Scientist: The residue that catches my eye is an arginine near the end of the target, a phage XkdN-like protein from Bacillales, possibly just one domain of it. Our binder is a nanobody, and both chains are numbered sequentially, with no antibody numbering scheme.

Target: MTKKTLSLAELIQEKAKYKLGGETKTVELTVERLNANIIIEIPEVALCMDALDQKDDETGKKADDYLVYTIIKEPNLKDKELQKVYECTEPTDILEQIFTRGEIADISTFALDAAGFKRGTVKVVEELKN

Starting nanobody: QVQLVESGGGSVQAGGSLRLSCAASGQTLNIRSYGWFRQAPGKEREGVAALRTILGKPYYADSVKGRFTVSLDNAKNTVYLQMNSLKPEDTALYYCAARLTGIGISLSPEEYDYWGQGTQVTVSA

Predicted complex (target, then binder):
């Protein structure tokens, strides 16, 4: 069935149904290699934009590290004892001590996708081309 | 699976311009960024320009900044490299590459998953 055009009348009369909410969401992810789960917070728009503005610099710093370090809530990667045990010079150093680069990339990619930063959310209706 | 086909290479006098195209096909919705790379004879492959497919801010090597412009036509899944004020030092085989994982922008070849066969650019003095 062809989808109907979004109704102006419905938008005006049903604000509660259509207005986007700003709820914070958490998600539990399995890290297969570790046979363990982590809990992340789905990033808000501002954090997504900040992460996408980061560049992978020549020293090996990755935009993925910025995002992943920020959104992991369990385990607490900011814990000072944890940081000391793994001899972290900078706070994000903990990531490569525990996770592979592939795992870090998968987490960051999932987080942006879950926040809606992916292609294919809008599609052309083919019949209108003719 | 992603296929990349470059075109638009050729010979030009110093100071001239060329526009390279890279047409992507296959699972193109999975592409996070595109990169342009080049390799001159006897030299290492080097990053030239890169662009993310979402909020596509370009990133350039210092050697081409201000002269080269990367752009993307998402509807055609085609990335372009506009090369102006060309120099003999720009002579190289130019490659298009696609990165499917990670959110950062990079000019490091090891970050890229799929590669085209390349198109030759030759700049005469």
């Amino acid at each position: 069935m062809t989808k109907k055009t979004l109704s102006l009348a419905e938008l005006i009369q049903e604000k509660a149904k259509y207005k986007l909410g700003g709820e914070t969401k958490t998600v539990e992810l399995t890290v297969e290699r570790l046979n363990a789960n982590i809990i992340i917070e789905i990033p808000e728009v501002a954090l997504c934009m900040d992460a996408l503005d980061q560049k992978d610099d020549e020293t090996g710093k990755k935009a993925d590290d910025y995002l992943v370090y920020t959104i992991i809530k369990e385990p607490n990667l900011k814990d000072k004892e944890l940081q000391k045990v793994y001899e972290c010079t900078e706070p994000t150093d903990i990531l490569e001590q525990i996770f592979t680069r592939g795992e870090i990339a998968d987490i960051s990619t999932f987080a942006l996708d879950a926040a809606g930063f992916k292609r294919g959310t809008v599609k052309v209706v083919e019949e209108l081309k003719n | 699976q992603v296929q990349l086909v470059e075109s638009g290479g050729g010979s030009v006098q110093a100071g001239g311009s060329l526009r390279l195209s890279c047409a992507a096909s296959g699972q193109t919705l999975n592409i996070r960024s595109y990169g342009w790379f080049r390799q001159a004879p006897g030299k290492e492959r080097e990053g030239v320009a890169a662009l993310r497919t979402i909020l596509g801010k370009p990133y350039y090597a210092d050697s081409v900044k201000g002269r080269f412009t990367v752009s993307l036509d998402n509807a055609k899944n085609t990335v372009y490299l506009q090369m102006n004020s060309l120099k003999p030092e720009d002579t190289a085989l130019y490659y298009c590459a696609a990165r499917l994982t990670g959110i950062g922008i990079s000019l490091s070849p090891e970050e890229y998953d799929y590669w085209g066969q390349g198109t030759q650019v030759t700049v005469s003095a």

Colleague: That is the target's R119, which meets the binder's CDR1 and CDR2. CDR3 reaches the target's helices and its acidic loop around D56. All structures and effects here come from computation, not experiment. Each variant is compared with the parent, the best design so far.

Scientist: Does R52S+I103H strengthen the binder's predicted hold?

Colleague: No, predicted binding gets weaker. In the parent, R52 in CDR2 hydrogen-bonds to the backbone of target L52, and I103 in CDR3 nestles among target A51, A63, L67 and L112. The variant has no reliable placement, so neither mutation can be singled out.

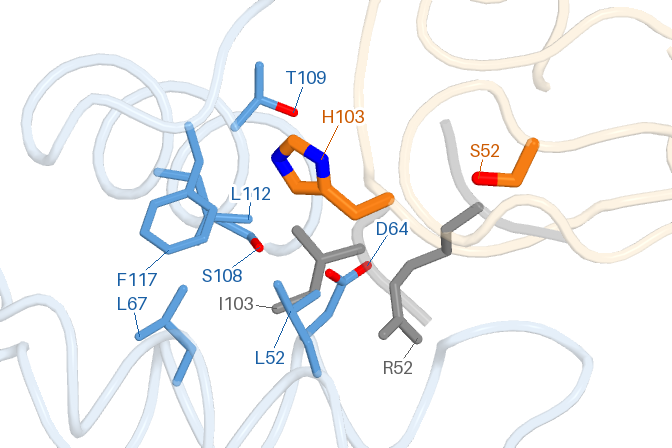
R52S+I103H near target L52, D64 and L112, with old side chains gray, new ones orange and target residues blue. Dashes in these pictures mark polar contacts in a single prediction; the description keeps to bonds found in a majority of the models.

Scientist: Does modelled binding survive L29I+I103N intact?

Colleague: Yes, essentially intact. In CDR1, I29 lies against target R119 as leucine does. N103 gives up most of isoleucine's packing but hydrogen-bonds to target S108 and keeps the backbone bond to D64, so polar contacts may compensate. The parent stays.

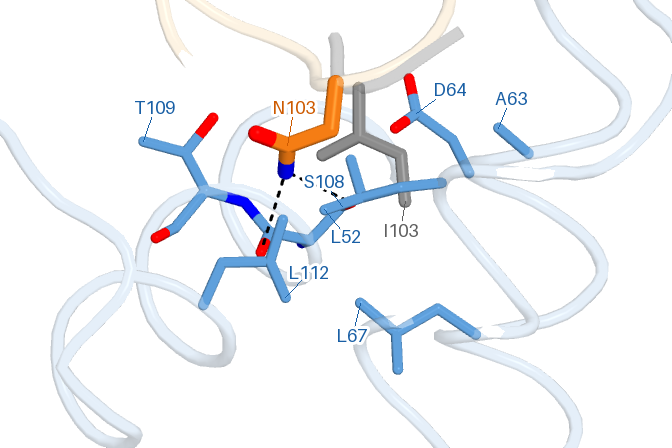
I103N with target D64, S108 and L112.

Scientist: Help me understand how I103P+G104Y affects recognition.

Colleague: Predicted recognition suffers, and the binder's position becomes uncertain. Proline lacks the backbone NH that may serve the bond to target D64, while tyrosine adds bulk where glycine just grazes A63 and D64. Either could disturb CDR3.

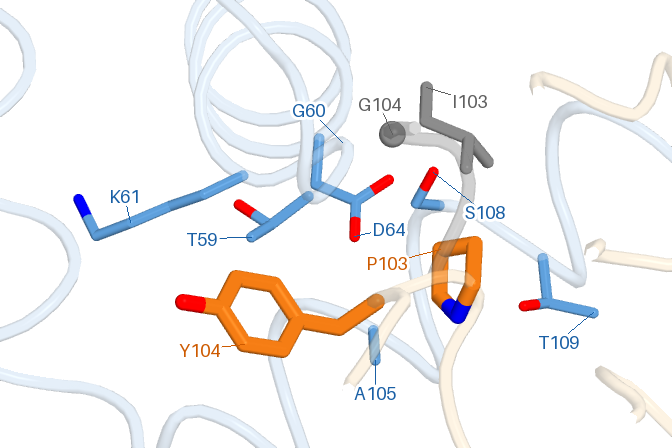
I103P+G104Y near target G60, D64 and S108.

Scientist: What does I105V+S108I do to binding?

Colleague: It greatly strengthens predicted binding, and this becomes the parent. V105 gives up isoleucine's packing on target K55 and backbone bond to D56. But I108 packs against target E58 and T59, where serine has no stable contact, and binder Y59 now engages D57 and E58. Salt bridges to target D53 and D56 disappear, so I infer that a closer fit to the acidic loop outweighs them.

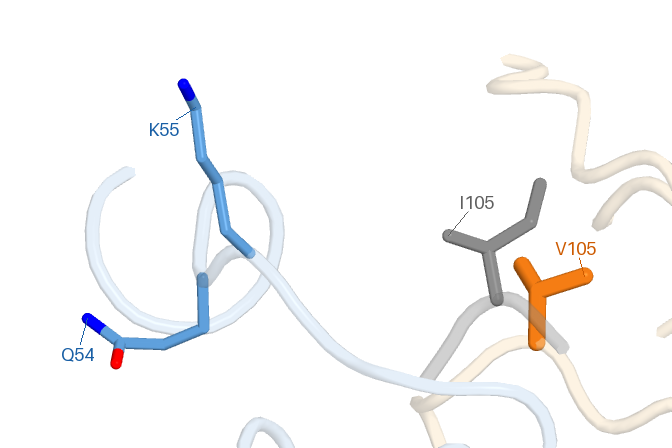
I105V beside target Q54 and K55.

Scientist: Would I31S+R32Y tighten or loosen the grip?

Colleague: Loosen it sharply, the predictions say. S31 loses a faint touch on target R119. Y32 packs against target T109 and L112 but trades arginine's salt bridge with D113 for a hydrogen bond. Binder T28 and L29 also let go of R119, suggesting that CDR1 sits less well.

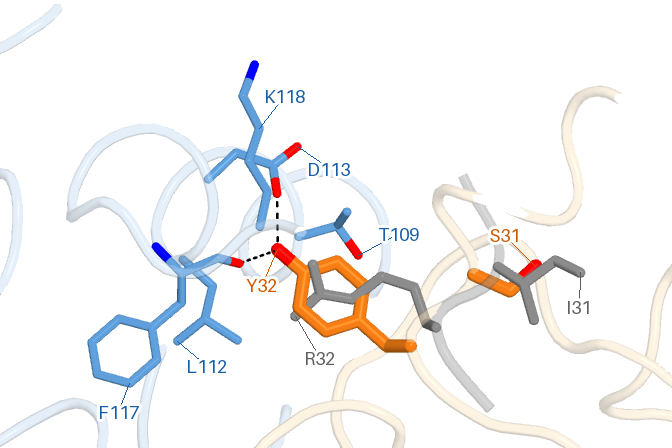
I31S+R32Y near target T109, L112 and D113.

Scientist: Does K57I+G104K strengthen the hold?

Colleague: No, predicted binding gets much weaker, with no dependable binding mode. In the parent, K57 in CDR2 only brushes target D53 and Q54, whereas G104 bonds through its backbone to target D64. I suspect there is little room there for lysine.

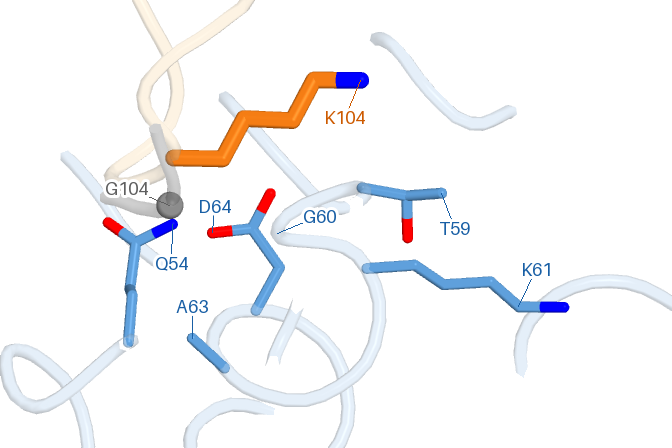
G104K near target G60, A63 and D64.

Scientist: Does binding come through Y59V+G102T intact?

Colleague: No, it is predicted to weaken badly, and the complex cannot be placed with confidence. Valine removes the ring lying against target D57 and E58. Threonine adds a branched side chain where glycine's backbone bonds to target T109, possibly crowding that helix.

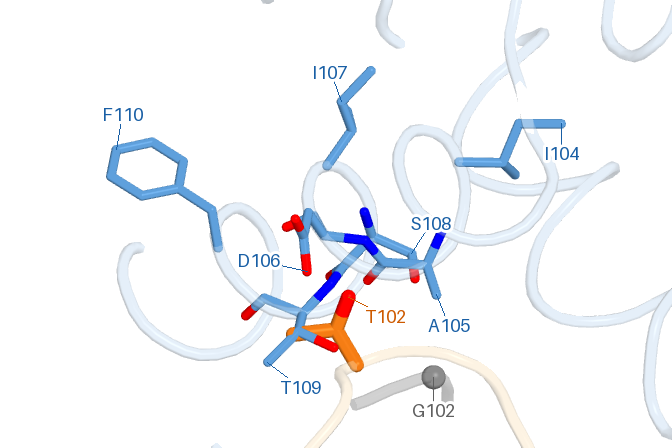
G102T laid onto the parent's pose, near target A105, S108 and T109.

Scientist: How does S106E+I108N affect recognition?

Colleague: Predicted recognition suffers greatly, leaving no trustworthy pose. The parent's S106 bonds to the backbone of target T59, and I108 packs on E58 and T59. Glutamate brings negative charge to an acidic loop and asparagine removes a hydrophobic surface, so both are plausible causes.

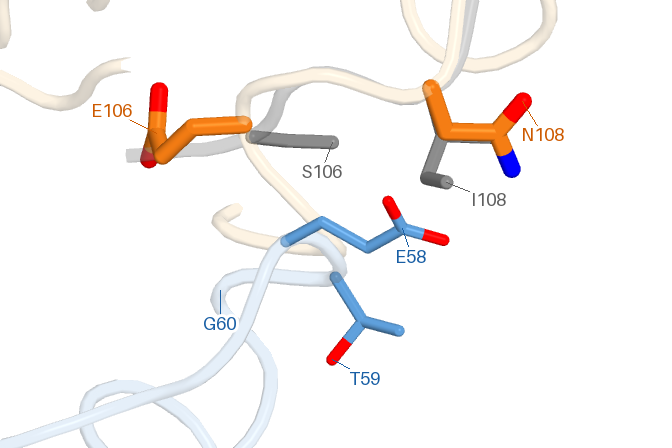
S106E+I108N laid onto the parent's pose, beside target E58, T59 and G60.

Scientist: What does L29A+L100S do?

Colleague: Nothing notable; predicted binding holds steady and the parent stays. Alanine keeps only a light touch on target R119, and CDR3 position 100 skims target T109 either way. Binder K57 gains a bond to the backbone of target Q54. Neither leucine seems essential.

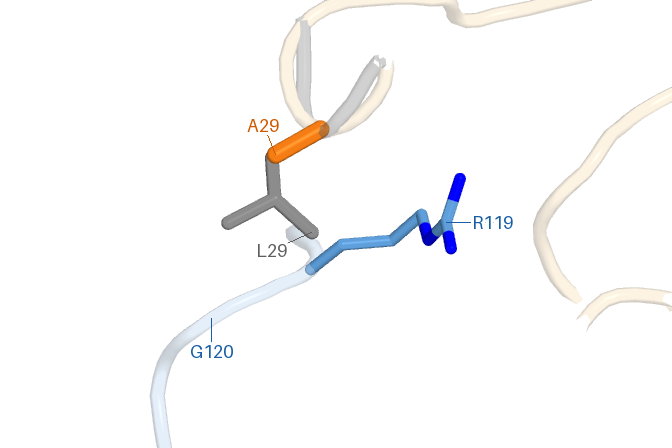
L29A beside target R119 and G120.

Scientist: Would L55I+Y59N tighten or loosen the grip?

Colleague: It is expected to loosen it. In CDR2, I55 keeps leucine's contact with target M49 and adds L52. N59, however, hardly reaches target D57 and E58, losing tyrosine's packing and hydrogen bond, and binder I54 leaves R119. The shorter residue at 59 seems the likelier cause.

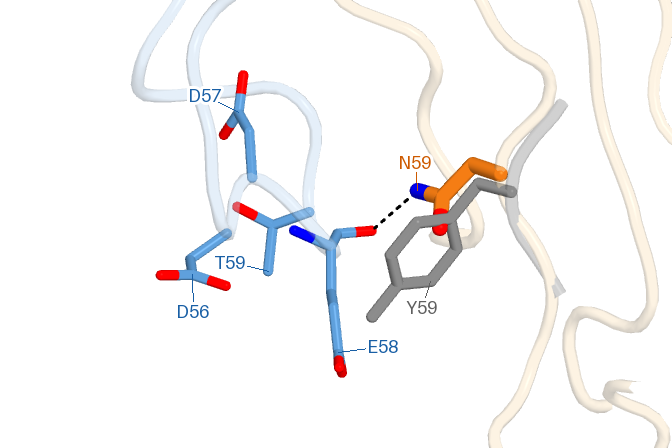
Y59N near target D57 and E58.

Scientist: Does G104K+L107V strengthen the hold?

Colleague: No, predicted binding is far weaker, without a credible pose. The parent's L107 packs on target E58 and pairs with its backbone, which valine might disturb. But G104K has now fared badly with two different partners, pointing toward the glycine beside target D64.

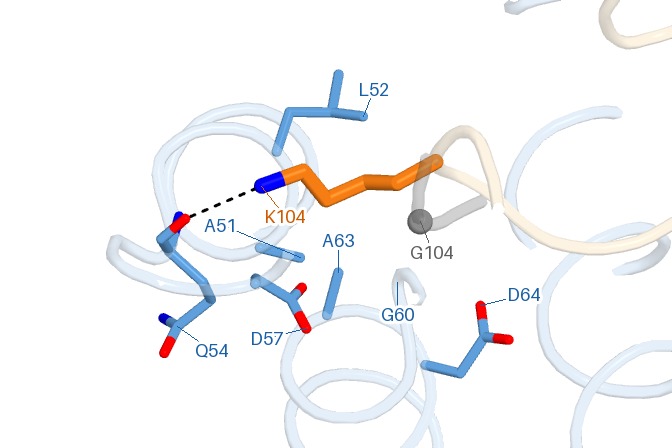
G104K near target Q54, A63 and D64.

Scientist: Does binding survive R52H+Y59R intact?

Colleague: Yes, it is predicted to stay about level, so the parent remains. H52 loses arginine's hold on target L52, though binder L55 and I103 now pack there. R59 exchanges tyrosine's contacts for packing on target D56 and a bond to D57's backbone. These replacements may offset the losses.

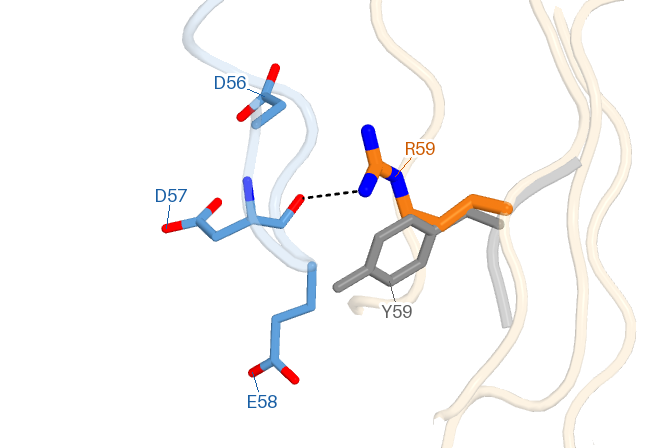
Y59R with target D56, D57 and E58.

Scientist: What is the effect of L107I+E111S on recognition?

Colleague: Predicted recognition improves, making this the parent. I107 keeps leucine's packing and backbone bond with target E58, and CDR3 position 111 has no lasting contact before or after. The contacts don't explain the gain, though shedding negative charge might help against an acidic site.

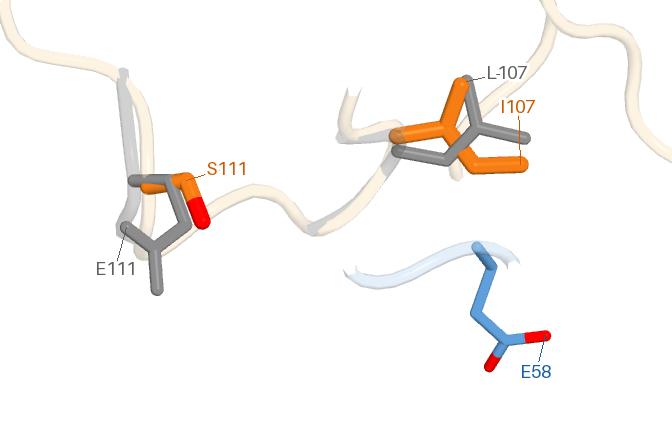
L107I+E111S with target E58.

Scientist: What does T101W+G104R do to binding?

Colleague: It weakens predicted binding severely, and no convincing complex emerges. Two bulky residues replace a threonine resting on target A105 and the glycine bonded to target D64. Even a charge complementary to D64 seems no substitute for fitting the space.

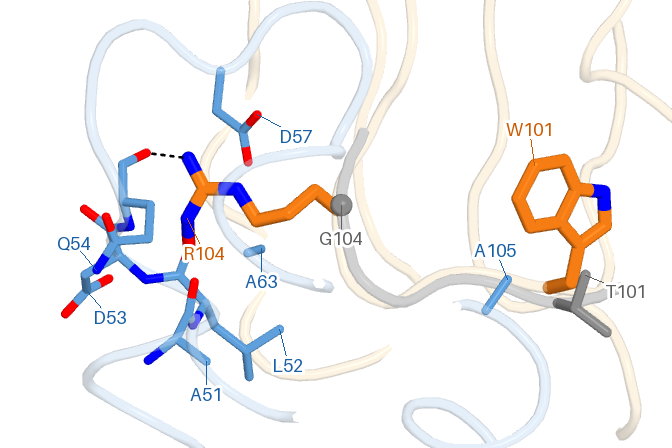
T101W+G104R near target Q54, A63 and A105.

Scientist: Would R32L+S106H tighten or loosen the grip?

Colleague: Loosen it, by prediction. L32 still packs on target T109 but loses the D113 salt bridge and the bond to F117's backbone. H106 touches target G60 in place of serine's bonds to the E58 and T59 backbone. Binder I107 also loses its backbone pairing with E58, so disruption of that loop contact may be responsible.

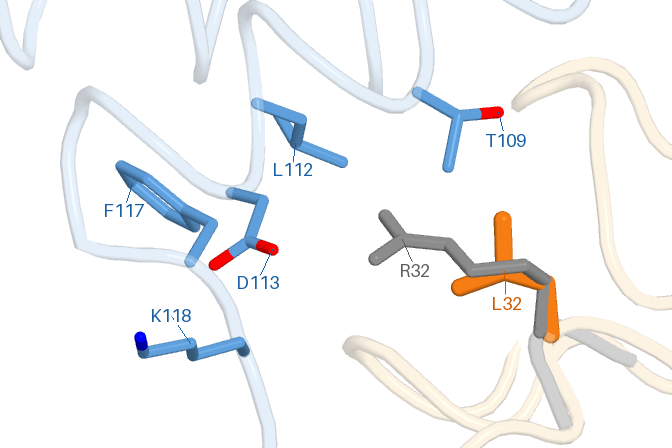
R32L near target T109, D113 and F117.

Scientist: Does Y59K+S106R strengthen the hold?

Colleague: No, predicted binding gets weaker. K59 bonds to the backbone of target D57 but lacks tyrosine's packing. R106 keeps a bond to target T59 yet approaches the like-charged target R101, and binder I107 and I108 lose contact with E58. Extra positive charge apparently cannot make up for that.

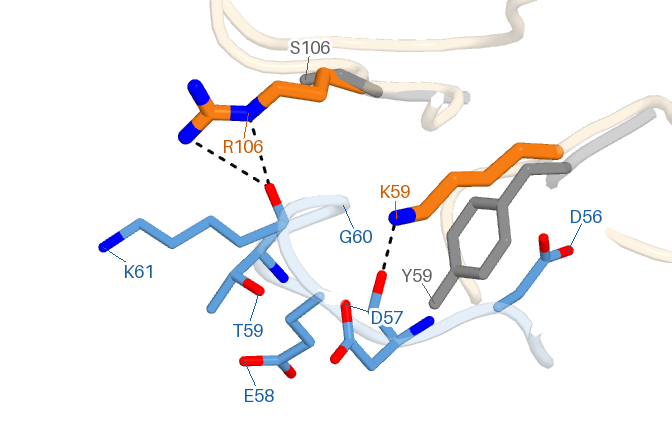
Y59K+S106R along target D57, E58, T59 and G60.

Scientist: Does binding survive L29F+R32M intact?

Colleague: Yes, and it is predicted to improve, giving a new parent. F29 extends leucine's contact with target R119 to G120. M32 keeps the packing on target T109 while dropping the bonds to D113 and F117, so that salt bridge is dispensable here. The broader ring may compensate, but the two mutations aren't separated.

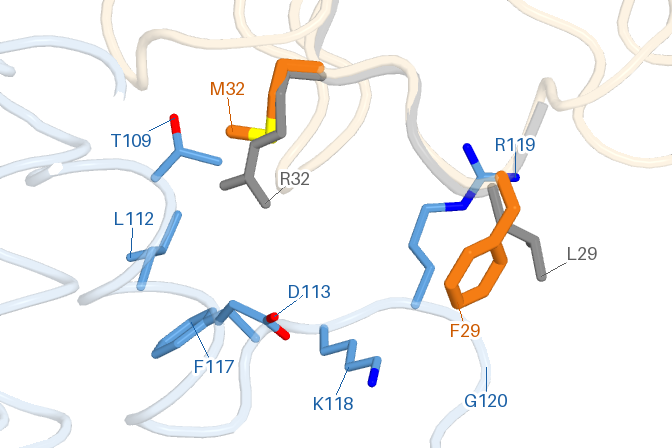
L29F+R32M near target T109, D113, R119 and G120.

Scientist: How does F29M+I54V affect recognition?

Colleague: Predicted recognition looks essentially the same, so the parent stays. M29 keeps target R119 but loses G120. In CDR2, V54 adds target L52 and L112 to isoleucine's contact with F117, and binder T28 regains its backbone bond to R119. The changes may cancel.

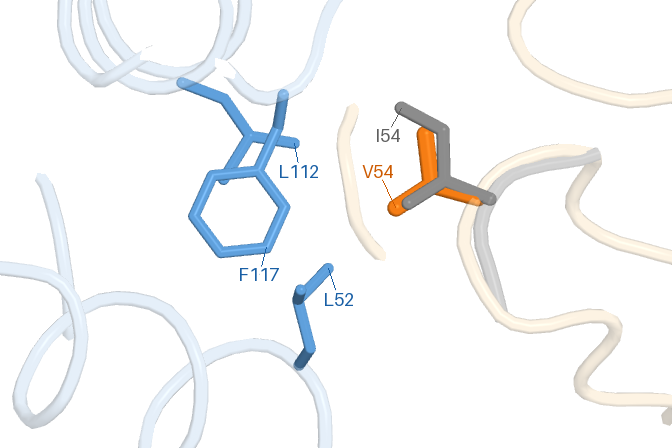
I54V among target L52, L112 and F117.

Scientist: Which design comes out best overall?

Colleague: The one carrying I105V+S108I, L107I+E111S and L29F+R32M. Its modelled interface is confident, and it is predicted to bind far better than the starting nanobody.

Final nanobody: QVQLVESGGGSVQAGGSLRLSCAASGQTFNIMSYGWFRQAPGKEREGVAALRTILGKPYYADSVKGRFTVSLDNAKNTVYLQMNSLKPEDTALYYCAARLTGIGVSIIPESYDYWGQGTQVTVSA

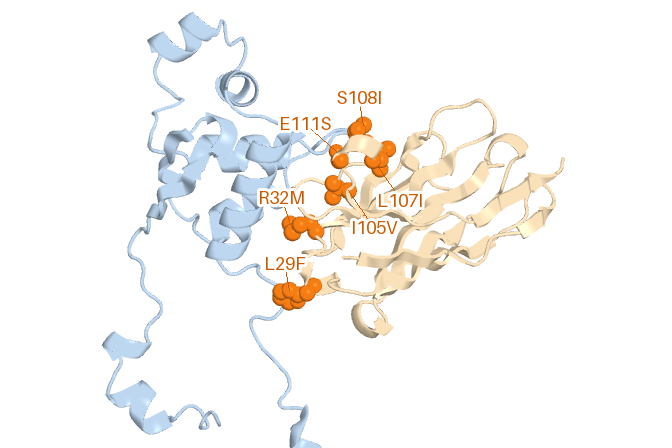
The whole final complex, with the target pale blue, the binder pale orange and side chains that differ from the start as orange spheres.

Scientist: So what does this target want from a binder?

Colleague: The predictions favor a snug CDR3. Against the target's helices, that means glycines at binder positions 102 and 104, bonding to T109 and D64, with isoleucine or asparagine between them. Along target E58 and T59, they favor a small hydrogen-bonding serine at 106 and isoleucines at 107 and 108, backed by tyrosine at 59, where arginine is also tolerated alongside H52.

Toward the target's end, they favor phenylalanine at 29 on R119 paired with methionine at 32 on T109, although 29 accepts several hydrophobic residues. Nonpolar side chains at 54 and 55 cover target F117 and M49.

They disfavor bulky residues at 104, larger or charged ones at 106, and short ones at 59, though all of these come in paired mutations. Avoid adding positive charge merely because the site is acidic, since the favored design relies on packing and backbone hydrogen bonds rather than salt bridges.